# Mutating an antibody against a Pseudomonas DUF4325 protein

The target was a DUF4325 domain-containing protein from Pseudomonas: MEAYTFRHTDLASRTLASRERSSLYKLLSDQDQVVIDLGDVASISESFADELFGVLVLEQGFDFVVNHVKIVNAADDVLRSIAIAMKRRRALAAA

The starting antibody Fv, with its heavy chain (HC) and light chain (LC) each numbered sequentially, was: VH: QVQLQQSGPRLVRPSQTLSLTCAISGDSISTTDSIWSWIRQSPSRGLEWLGRTYYFSEWQNDYAVSVKSRITVNPDTSRNQFTLQLNSVTPEDTALYYCARISLLDDSGDGGLNWYWGQGTLVTVSS VL: QSALTQPASVSGSPGQSITISCTGTSSNIGRGDSVNWYQQHPDKAPKVLLYEVSKRPSGVSSRFSGSKSGNTASLTISGLQAEDQADYHCSSAANSNTRVFGGGTKLTVL

In silico complex, binder last:
């Protein structure tokens, strides 16, 4: 299984995030899990993390994302931003 | 500790706008870990979620389909409150209205959610 | 018509276990794990008993448990007590970032 990568070192655009989410949905339609390699990512904005990972949680549910989307090689601050975005949308879904 | 205090009229005439206020004490409405919601309850329809406002990078709103054309939920950061406006009311809008805060707990370790409710405001829509 | 179907009433004797069902569709309960249960005593605001199907907020007794299978969620109350006499509501996230409720179930403790 090949890892999915973004072709950017700085992830900041909601428009880019929305397109990448659509690509992840296509991969998830073909396979049970996707692996996202963030080794080349230096930074992620709150807006990008929300639009990609936050909205994925909102639409598919927290447990689905945790069990079907794996993140590898990410810096600690990038992981923290993703976790915050996911937690906020998880709260929204339960509200 | 967080408290929600509701205020607003108890009687509204048909075709007018229903306006309710939920004032927050013990925390800021600007916190990014909270969702600020309006829910109502009537004997005929039971509990009904109406809408919410929340700050995820910017203020955002979600509204129930049944009221989307008539509802506005606005934060007021200067007064630390949020409001419900429901336009063009009919007797079908008679209900007990609640405001609520749903927040992430970041202290106790399990990452759970907590709900804070206002006391409710009974609004009658009648001539 | 409520979007989620609950029995109008259930009853049980102290010490028994009872289960309240909440049935929806693939667009709400069947789509994800965003089912909440609420307890409401007369003249009080609802209190969240469970969220995300089976998670208990701090301070909620372990006598309350939740599950779901397909499009049906269930609340189980074990060791029934007089204080459990109340209305019980379910809700679920639904499409379009909305939340829908069941019609409520009145529990009577005999």
């Amino acid at each position: 299984m090949e890892a999915y990568t973004f072709r950017h070192t700085d992830l900041a655009s909601r428009t880019l995030a929305s397109r990448e989410r659509s690509s992840l949905y296509k991969l998830l339609s073909d396979q049970d899990q996707v692996v996202i390699d963030l080794g080349d990512v230096a930074s992620i904005s709150e807006s990008f993390a929300d639009e990609l990972f936050g909205v994925l949680v909102l639409e598919q549910g927290f447990d689905f994302v945790v069990n079907h989307v794996k993140i590898v090689n990410a810096a600690d601050d990038v992981l923290r931003s993703i976790a915050i975005a996911m937690k906020r949308r998880r709260a929204l879904a339960a509200a | 500790q967080v408290q929600l205090q509701q205020s607003g009229p108890r009687l509204v005439r048909p075709s007018q706008t229903l306006s309710l206020t939920c004032a927050i004490s013990g925390d800021s409405i600007s916190t990014t870990d909270s969702i600020w919601s309006w829910i109502r309850q009537s004997p005929s329809r039971g509990l009904e979620w109406l809408g919410r406002t929340y700050y995820f990078s910017e203020w955002q709103n979600d509204y129930a389909v049944s009221v989307k054309s008539r509802i506005t939920v606005n934060p007021d950061t200067s007064r630390n409150q949020f409001t419900l406006q429901l336009n063009s009311v009919t007797p079908e809008d008679t209900a007990l209205y609640y405001c609520a805060r749903i927040s992430l707990l970041d202290d106790s370790g399990d990452g759970g959610l907590n709900w804070y409710w206002g006391q409710g405001t009974l609004v009658t829509v009648s001539s | 018509q409520s979007a989620l179907t609950q029995p109008a009433s259930v009853s049980g004797s102290p010490g028994q276990s009872i289960t309240i069902s909440c049935t929806g569709t693939s667009s709400n309960i069947g789509r994800g794990d965003s089912v909440n249960w609420y307890q409401q005593h007369p003249d009080k605001a609802p209190k969240v008993l469970l969220y995300e199907v089976s998670k208990r907020p701090s301070g909620v007794s372990s006598r309350f448990s939740g599950s779901k299978s397909g499009n049906t969620a269930s609340l189980t109350i074990s060791g029934l007590q007089a204080e459990d006499q109340a209305d019980y509501h379910c809700s679920s996230a639904a499409n379009s970032n909305t939340r829908v409720f069941g019609g409520g179930t009145k529990l009577t403790v005999l």

All structures and effects on binding described here were computed, and none was measured in an experiment.

## HC Y54Q and LC D33R

HC Y54Q with LC D33R was expected to weaken the complex relative to the starting design, the first template. HC Tyr54, in CDR-H2, had rested against target Leu92, while LC Asp33, in CDR-L1, had no steady partner. The variant could not be placed reliably on the target, so the lost ring was only a possible cause.

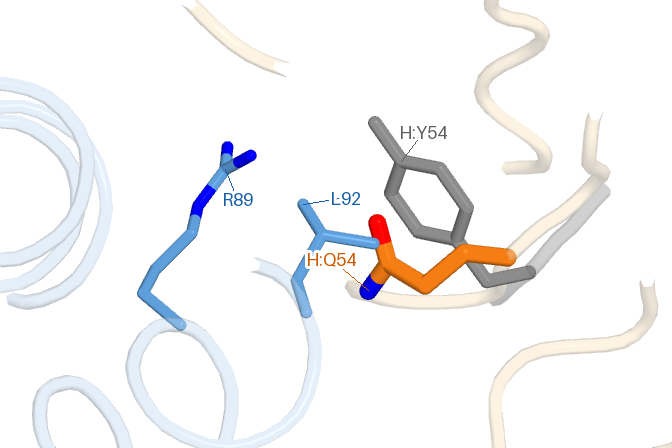
HC Y54Q overlaid on the template's pose, with the old side chain in gray, the new one in orange, and target Arg89 and Leu92 in blue. The close-ups each come from a single predicted structure, whose polar contacts are dashed; the text goes by what most predictions agree on, which may be fewer bonds.

## HC I35R

The predicted effect of HC I35R on affinity was strongly detrimental. HC Ile35, in CDR-H1, had nestled against target Ala91, Leu92 and Ala95, and with arginine no dependable binding mode emerged. That nonpolar patch probably could not accommodate a long, charged side chain.

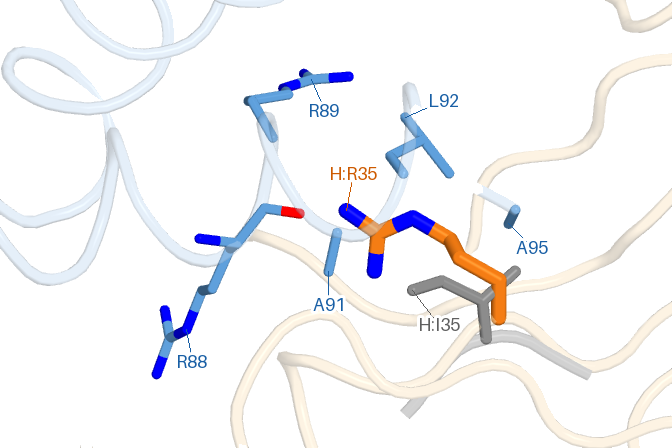
HC I35R overlaid on the template's pose, near target Ala91, Leu92 and Ala95.

## HC I102V and HC L104W

HC I102V with HC L104W was favorable for predicted binding, and this variant became the template. In CDR-H3, the smaller HC Val102 kept the contact with target Ala95. HC Leu104 had touched only target Lys87, whereas tryptophan also reached Arg88 and Ala91. The broader coverage may have outweighed a lost hydrogen bond between HC Thr32 and target Arg88, although neither mutation was tried alone.

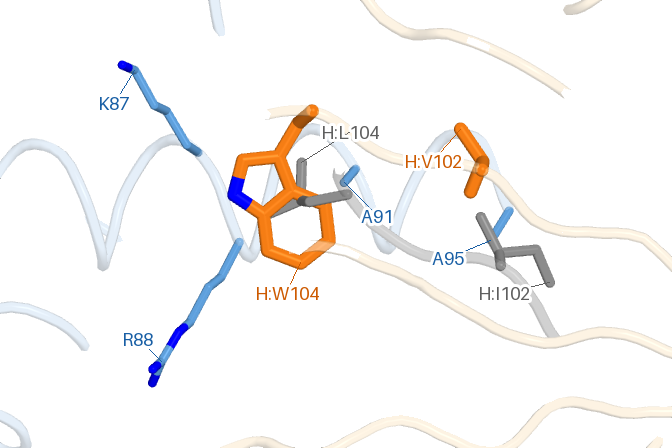
HC L104W and I102V with target Lys87, Arg88, Ala91 and Ala95.

## HC S57N and HC W104R

HC S57N with HC W104R was expected to leave the complex about as stable as before, so the template stayed. In CDR-H2, HC Asn57 preserved serine's hydrogen bond to target Glu46 and added packing there. HC Arg104 touched target Lys87 but gave up Arg88 and Ala91. A gain and a loss may have canceled, or neither mattered much.

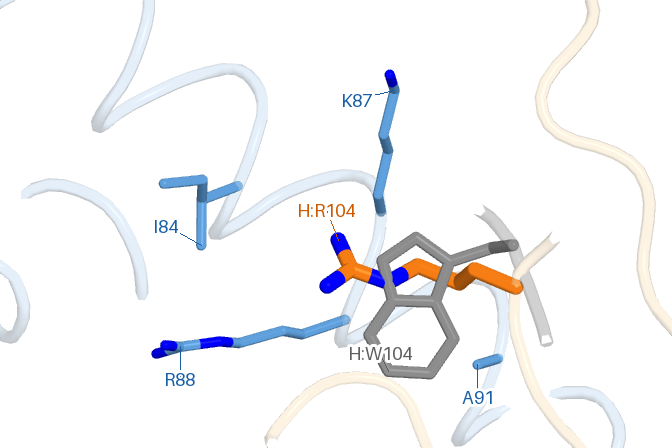
HC W104R with target Ile84, Lys87, Arg88 and Ala91.

## HC W115I and LC S34L

The modeled effect of HC W115I with LC S34L on affinity was detrimental. HC Trp115, in CDR-H3, had leaned on target Ala94, but isoleucine made no lasting contact. In CDR-L1, LC Leu34 kept serine's contact with target Ala93 and added Gly61. Packing around target Arg90 and Ala91 also rearranged, and the cost could not be assigned to either mutation.

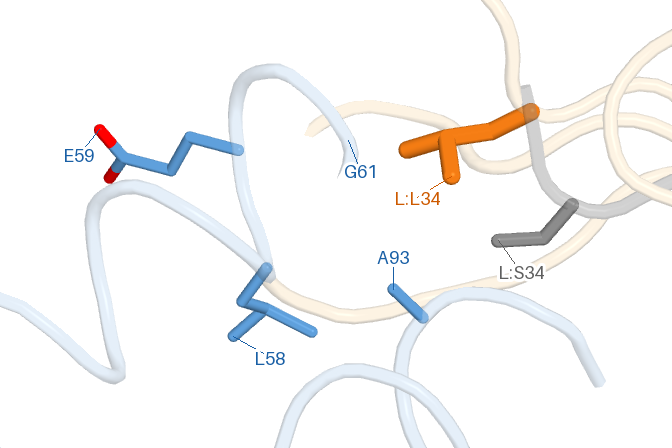
LC S34L with target Leu58, Glu59, Gly61 and Ala93.

## LC S34F

LC S34F was computed to be favorable for binding and joined the template. Where serine had met only target Ala93, phenylalanine also reached Val57, Leu58, Gly61 and Arg90. Its ring appeared to fill a largely nonpolar space between two helical stretches of the target, which plausibly repaid the loss of packing between HC Trp115 and target Ala94.

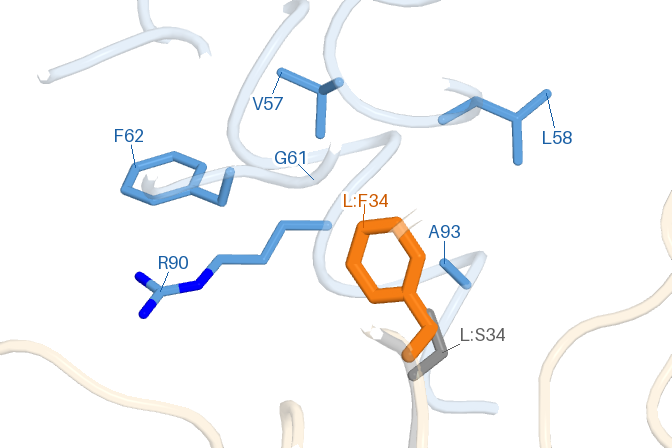
LC S34F with target Val57, Leu58, Gly61, Phe62, Arg90 and Ala93.

## LC D33N and LC N36V

LC D33N with LC N36V was expected to strengthen the complex, and both CDR-L1 mutations were carried forward. LC Asp33 had grazed target Gln60, while asparagine had no steady partner. LC Asn36 had hydrogen-bonded to the backbone of target Ala94, which valine merely brushed. These local contacts did not explain the gain. It may have been indirect, since HC Phe56 now met target Arg89 and HC Trp104 met target Ile84.

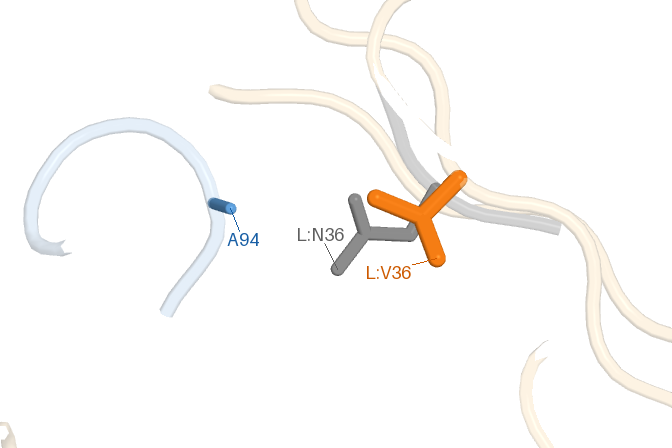
LC N36V beside target Ala94.

## HC L113F

The predicted effect of HC L113F on affinity was beneficial, making this variant the new template. Leucine at this CDR-H3 position had contacted target Ala91, whereas phenylalanine spanned Arg90, Ala91 and Ala94. HC Val102 also gained packing against target Ala94, and HC Trp115 a hydrogen bond to its backbone, though the recent contacts with target Arg89 and Ile84 disappeared. The wider ring probably seated the loop more snugly along the helix.

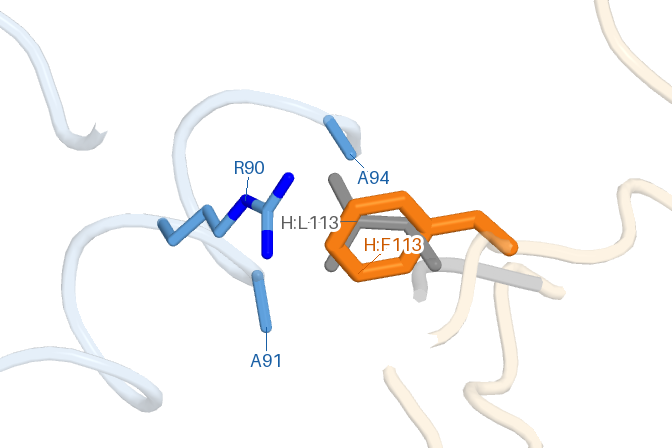
HC L113F with target Arg90, Ala91 and Ala94.

## HC F56Y and LC F34Y

HC F56Y with LC F34Y was unfavorable for predicted binding. HC Phe56, in CDR-H2, had lain against target Arg88 and Leu92. Tyrosine left Leu92 for target Glu46 and Asp50, hydrogen-bonding to the Glu46 backbone. LC Tyr34 kept the ring's packing and added hydrogen bonds to the backbone of target Val57 and Phe62.

Meanwhile, HC Ser57 lost its hydrogen bond to target Arg88, as did LC Arg99 to target Ala95. A hydroxyl must shed water to enter an interface, and the new bonds may not have covered these costs.

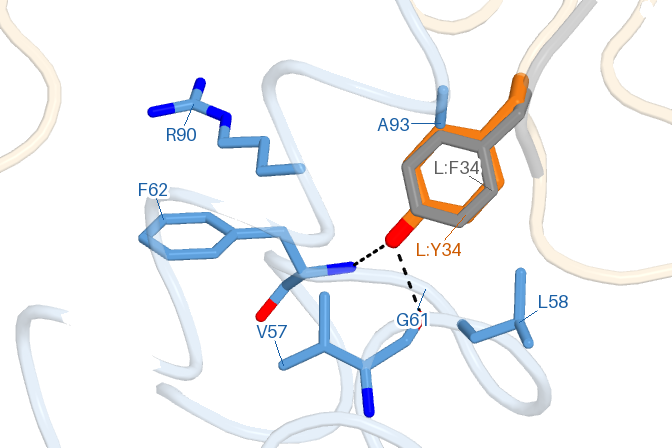
LC F34Y with target Val57, Leu58, Gly61, Phe62 and Ala93.

## HC Y54P

HC Y54P was expected to weaken the complex greatly. Proline lost tyrosine's contact with target Leu92. Nearby, HC Phe56 also let go of Leu92, and HC Ser57 lost its hydrogen bonds to target Glu46 and Arg88. Proline restricts the backbone and probably distorted CDR-H2. New contacts, including a salt bridge from HC Glu58 to target Arg14, did not compensate.

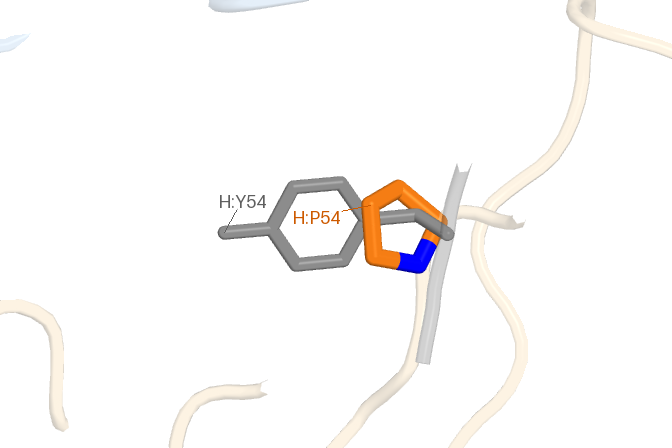
HC Y54P with the template overlaid on the variant's pose, and no target residue near enough to draw.

## HC F56E and HC V102A

The computed effect of HC F56E with HC V102A on affinity was strongly detrimental. Glutamate traded the ring's packing on target Arg88 and Leu92 for a salt bridge to Arg89, but sat near the similarly charged target Asp50. HC Ala102 kept target Ala95 and lost Ala94, and the antibody shifted on the target. Repulsion and thinner packing may both have contributed.

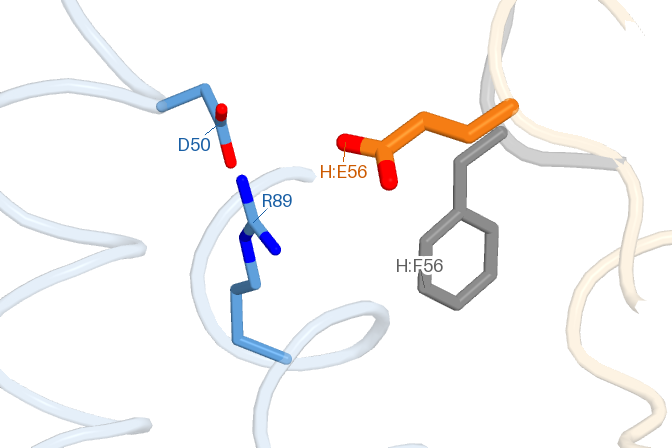
HC F56E near target Asp50 and Arg89, with the template overlaid on the variant's pose.

## LC R99W

LC R99W was predicted to be highly unfavorable for binding. LC Arg99, in CDR-L3, had touched target Ala95 and hydrogen-bonded to the backbone of Ala93 and Ala95. Tryptophan lay across target Ala93, Ala94 and Ala95 without those bonds. Carbonyls left exposed at the end of a helix suit a positive hydrogen-bond donor, and extra packing was apparently a poor substitute.

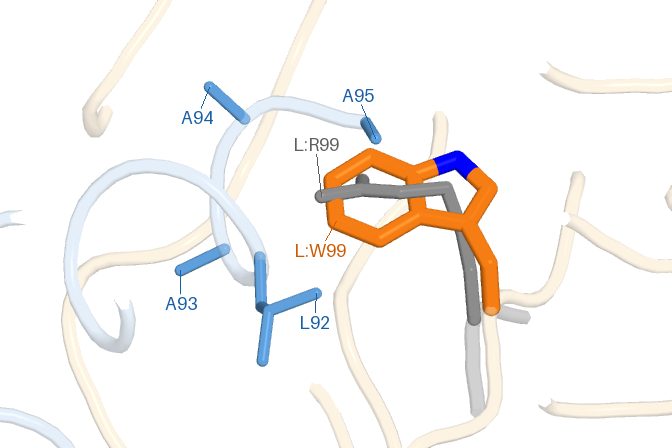
LC R99W with target Leu92, Ala93, Ala94 and Ala95.

## HC I35R and HC F113R

HC I35R with HC F113R was expected to make the complex much weaker. HC Ile35 had covered target Ala91, Leu92 and Ala95, and HC Phe113 had covered target Arg90, Ala91 and Ala94. No trustworthy arrangement was found for the variant. Positive charge seemed ill suited to this surface, but HC I35R had been very costly alone, leaving the share of HC F113R unknown.

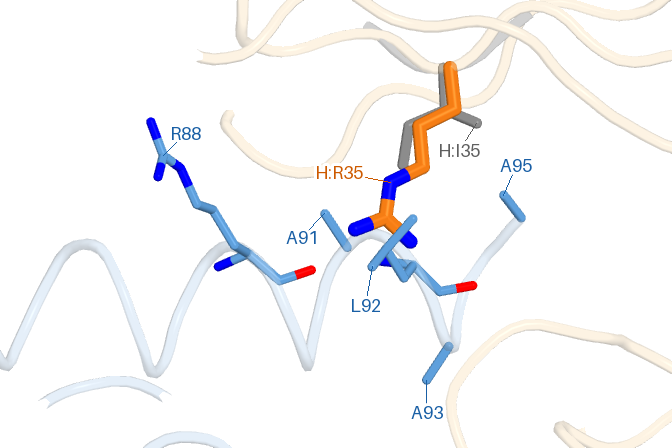
HC I35R overlaid on the template's pose, near target Arg88, Ala91, Leu92, Ala93 and Ala95.

## HC S108V and LC K55Y

The modeled effect of HC S108V with LC K55Y on affinity was detrimental. HC Ser108, in CDR-H3, had skimmed target Lys87, while valine settled against target Arg80 and Ala83. In CDR-L2, LC Tyr55 replaced lysine's salt bridge to target Asp63 with a hydrogen bond and packing, and removed a positive charge near target Arg90. The lost ion pair may have mattered, but contacts changed elsewhere too, including a new salt bridge from HC Asp107 to target Arg80.

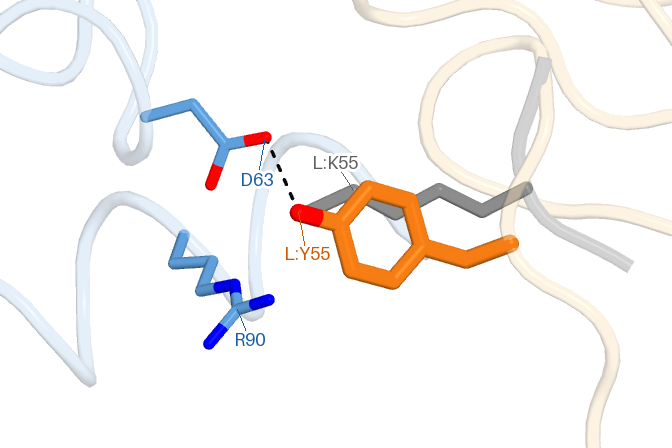
LC K55Y with target Asp63 and Arg90.

## HC W104Y and LC F34V

HC W104Y with LC F34V was unfavorable for predicted binding. HC Tyr104 touched target Lys87, Arg88 and Ala91, where tryptophan in this template met only Ala91. LC Val34, however, lost target Val57, Leu58 and Gly61 and scarcely reached Ala93. The vacated space looked the likelier cause, though the pairing left this unproven.

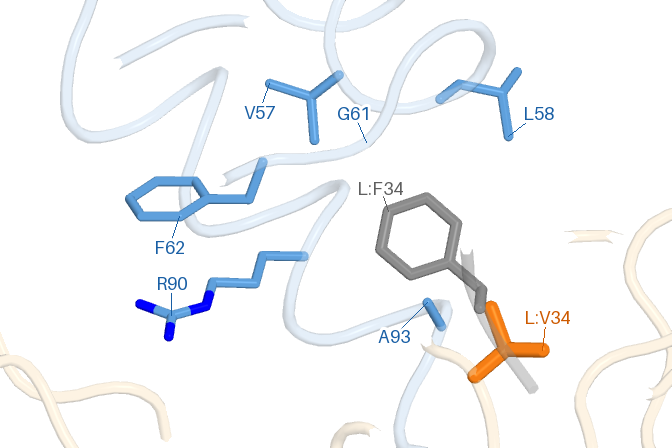
LC F34V with target Val57, Leu58, Gly61 and Ala93.

## LC E52D

LC E52D was expected to weaken the complex substantially. LC Glu52, in CDR-L2, had both packed against target Arg90 and formed a salt bridge with it. Aspartate kept the bridge and was no longer near the negative target Asp63, but lost the packing. Hydrogen bonds from HC Ser57, HC Trp115 and LC Gly32 to the target also vanished. Holding the bridge with a shorter side chain may have pulled the interface out of alignment.

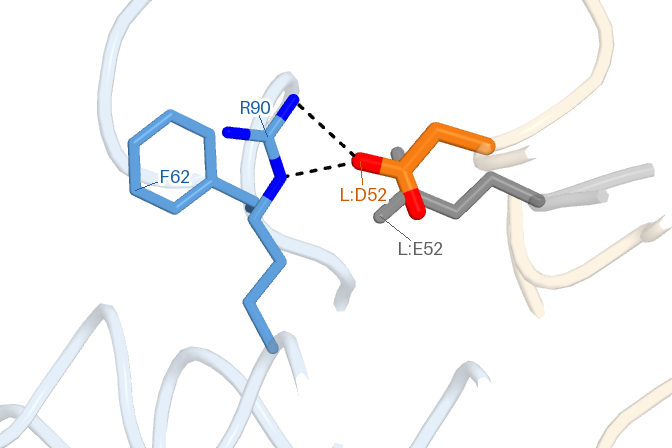
LC E52D with target Phe62 and Arg90.

## HC Y54R and HC D106Q

The predicted effect of HC Y54R with HC D106Q on affinity was strongly detrimental. Arginine retained tyrosine's contact with target Leu92. In CDR-H3, HC Gln106 hydrogen-bonded through its backbone to target Lys87, which aspartate had only grazed. These contacts did not explain the drop, though losses elsewhere might: HC Ser57 released target Arg88, and HC Val102 and Trp115 released target Ala94.

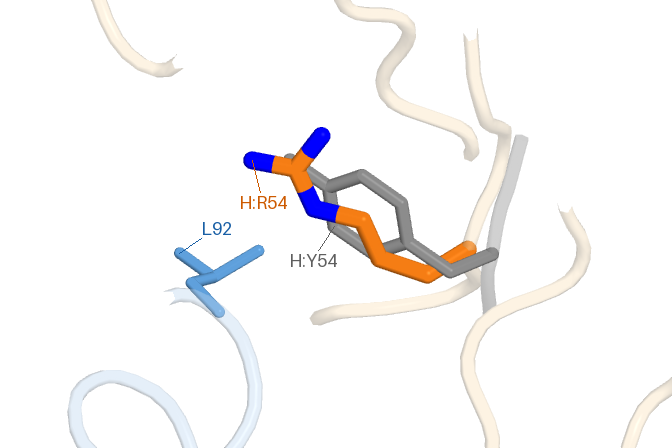
HC Y54R beside target Leu92.

## LC F34L

LC F34L was computed to be highly unfavorable for binding. Phenylalanine had pressed against target Val57, Leu58, Gly61 and Ala93, whereas leucine missed Val57 and only brushed the rest. The backbone hydrogen bond between LC Gly32 and target Glu59 was lost as well. Being hydrophobic was apparently insufficient here without the reach and flat face of the ring.

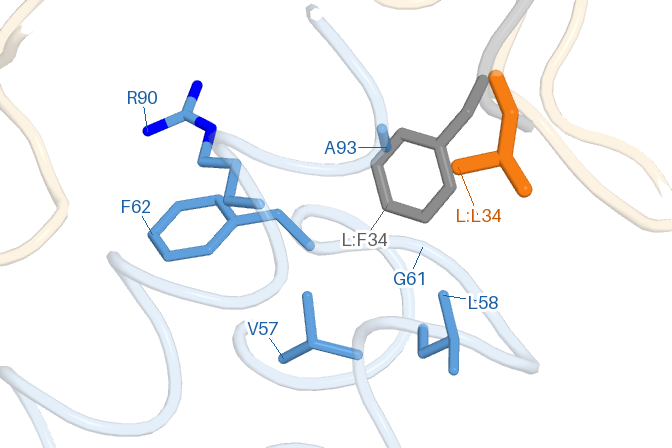
LC F34L with target Val57, Leu58, Gly61 and Ala93.

## The resulting design

The best design was the template established by HC L113F, which was predicted to bind far better than the starting antibody. It carried HC I102V, L104W and L113F together with LC D33N, S34F and N36V.

Its sequence was: VH: QVQLQQSGPRLVRPSQTLSLTCAISGDSISTTDSIWSWIRQSPSRGLEWLGRTYYFSEWQNDYAVSVKSRITVNPDTSRNQFTLQLNSVTPEDTALYYCARVSWLDDSGDGGFNWYWGQGTLVTVSS VL: QSALTQPASVSGSPGQSITISCTGTSSNIGRGNFVVWYQQHPDKAPKVLLYEVSKRPSGVSSRFSGSKSGNTASLTISGLQAEDQADYHCSSAANSNTRVFGGGTKLTVL

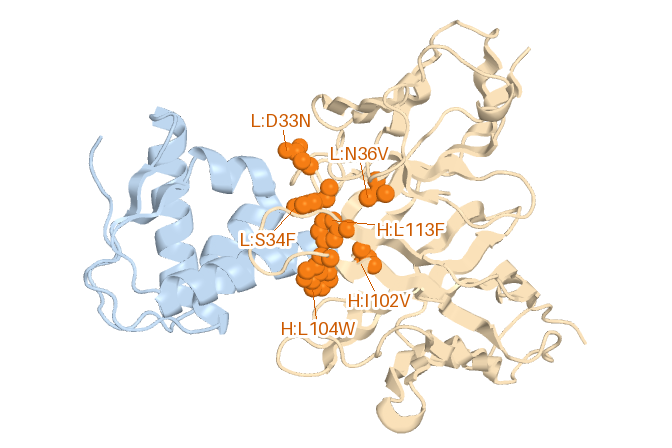
The whole final complex, with the target in pale blue, the antibody in pale orange, and side chains that differ from the start as orange spheres.

## What this target wanted from a binder

The predictions favored nonpolar cover for the target helix from Arg90 to Ala95 and for the neighboring patch at Val57, Leu58 and Gly61. The clearest gains came from phenylalanine at LC 34 and HC 113, each tested alone. HC Ile35, Tyr54 and Phe56 surrounded target Leu92. HC Val102 with Trp104 helped as a pair, as did LC Asn33 with Val36, although HC 104 tolerated arginine alongside HC S57N.

Among polar contacts, the predictions favored arginine at LC 99 to bond with the backbone at the helix end, and the full length of glutamate at LC 52 against target Arg90. Lysine at LC 55, facing target Asp63, and a hydrogen-bonding side chain at HC 57, facing target Glu46 and Arg88, had less direct support.

The predictions argued most clearly against arginine at HC 35, proline at HC 54, tryptophan at LC 99, aspartate at LC 52, and leucine in place of LC Phe34. Paired mutations also cast doubt on adding charge or hydroxyls at the aromatic positions around target Leu92 and Val57, and on replacing HC Trp115. Several variants gained hydrogen bonds or salt bridges and still fared worse, so a new contact was worth judging against whatever it displaced.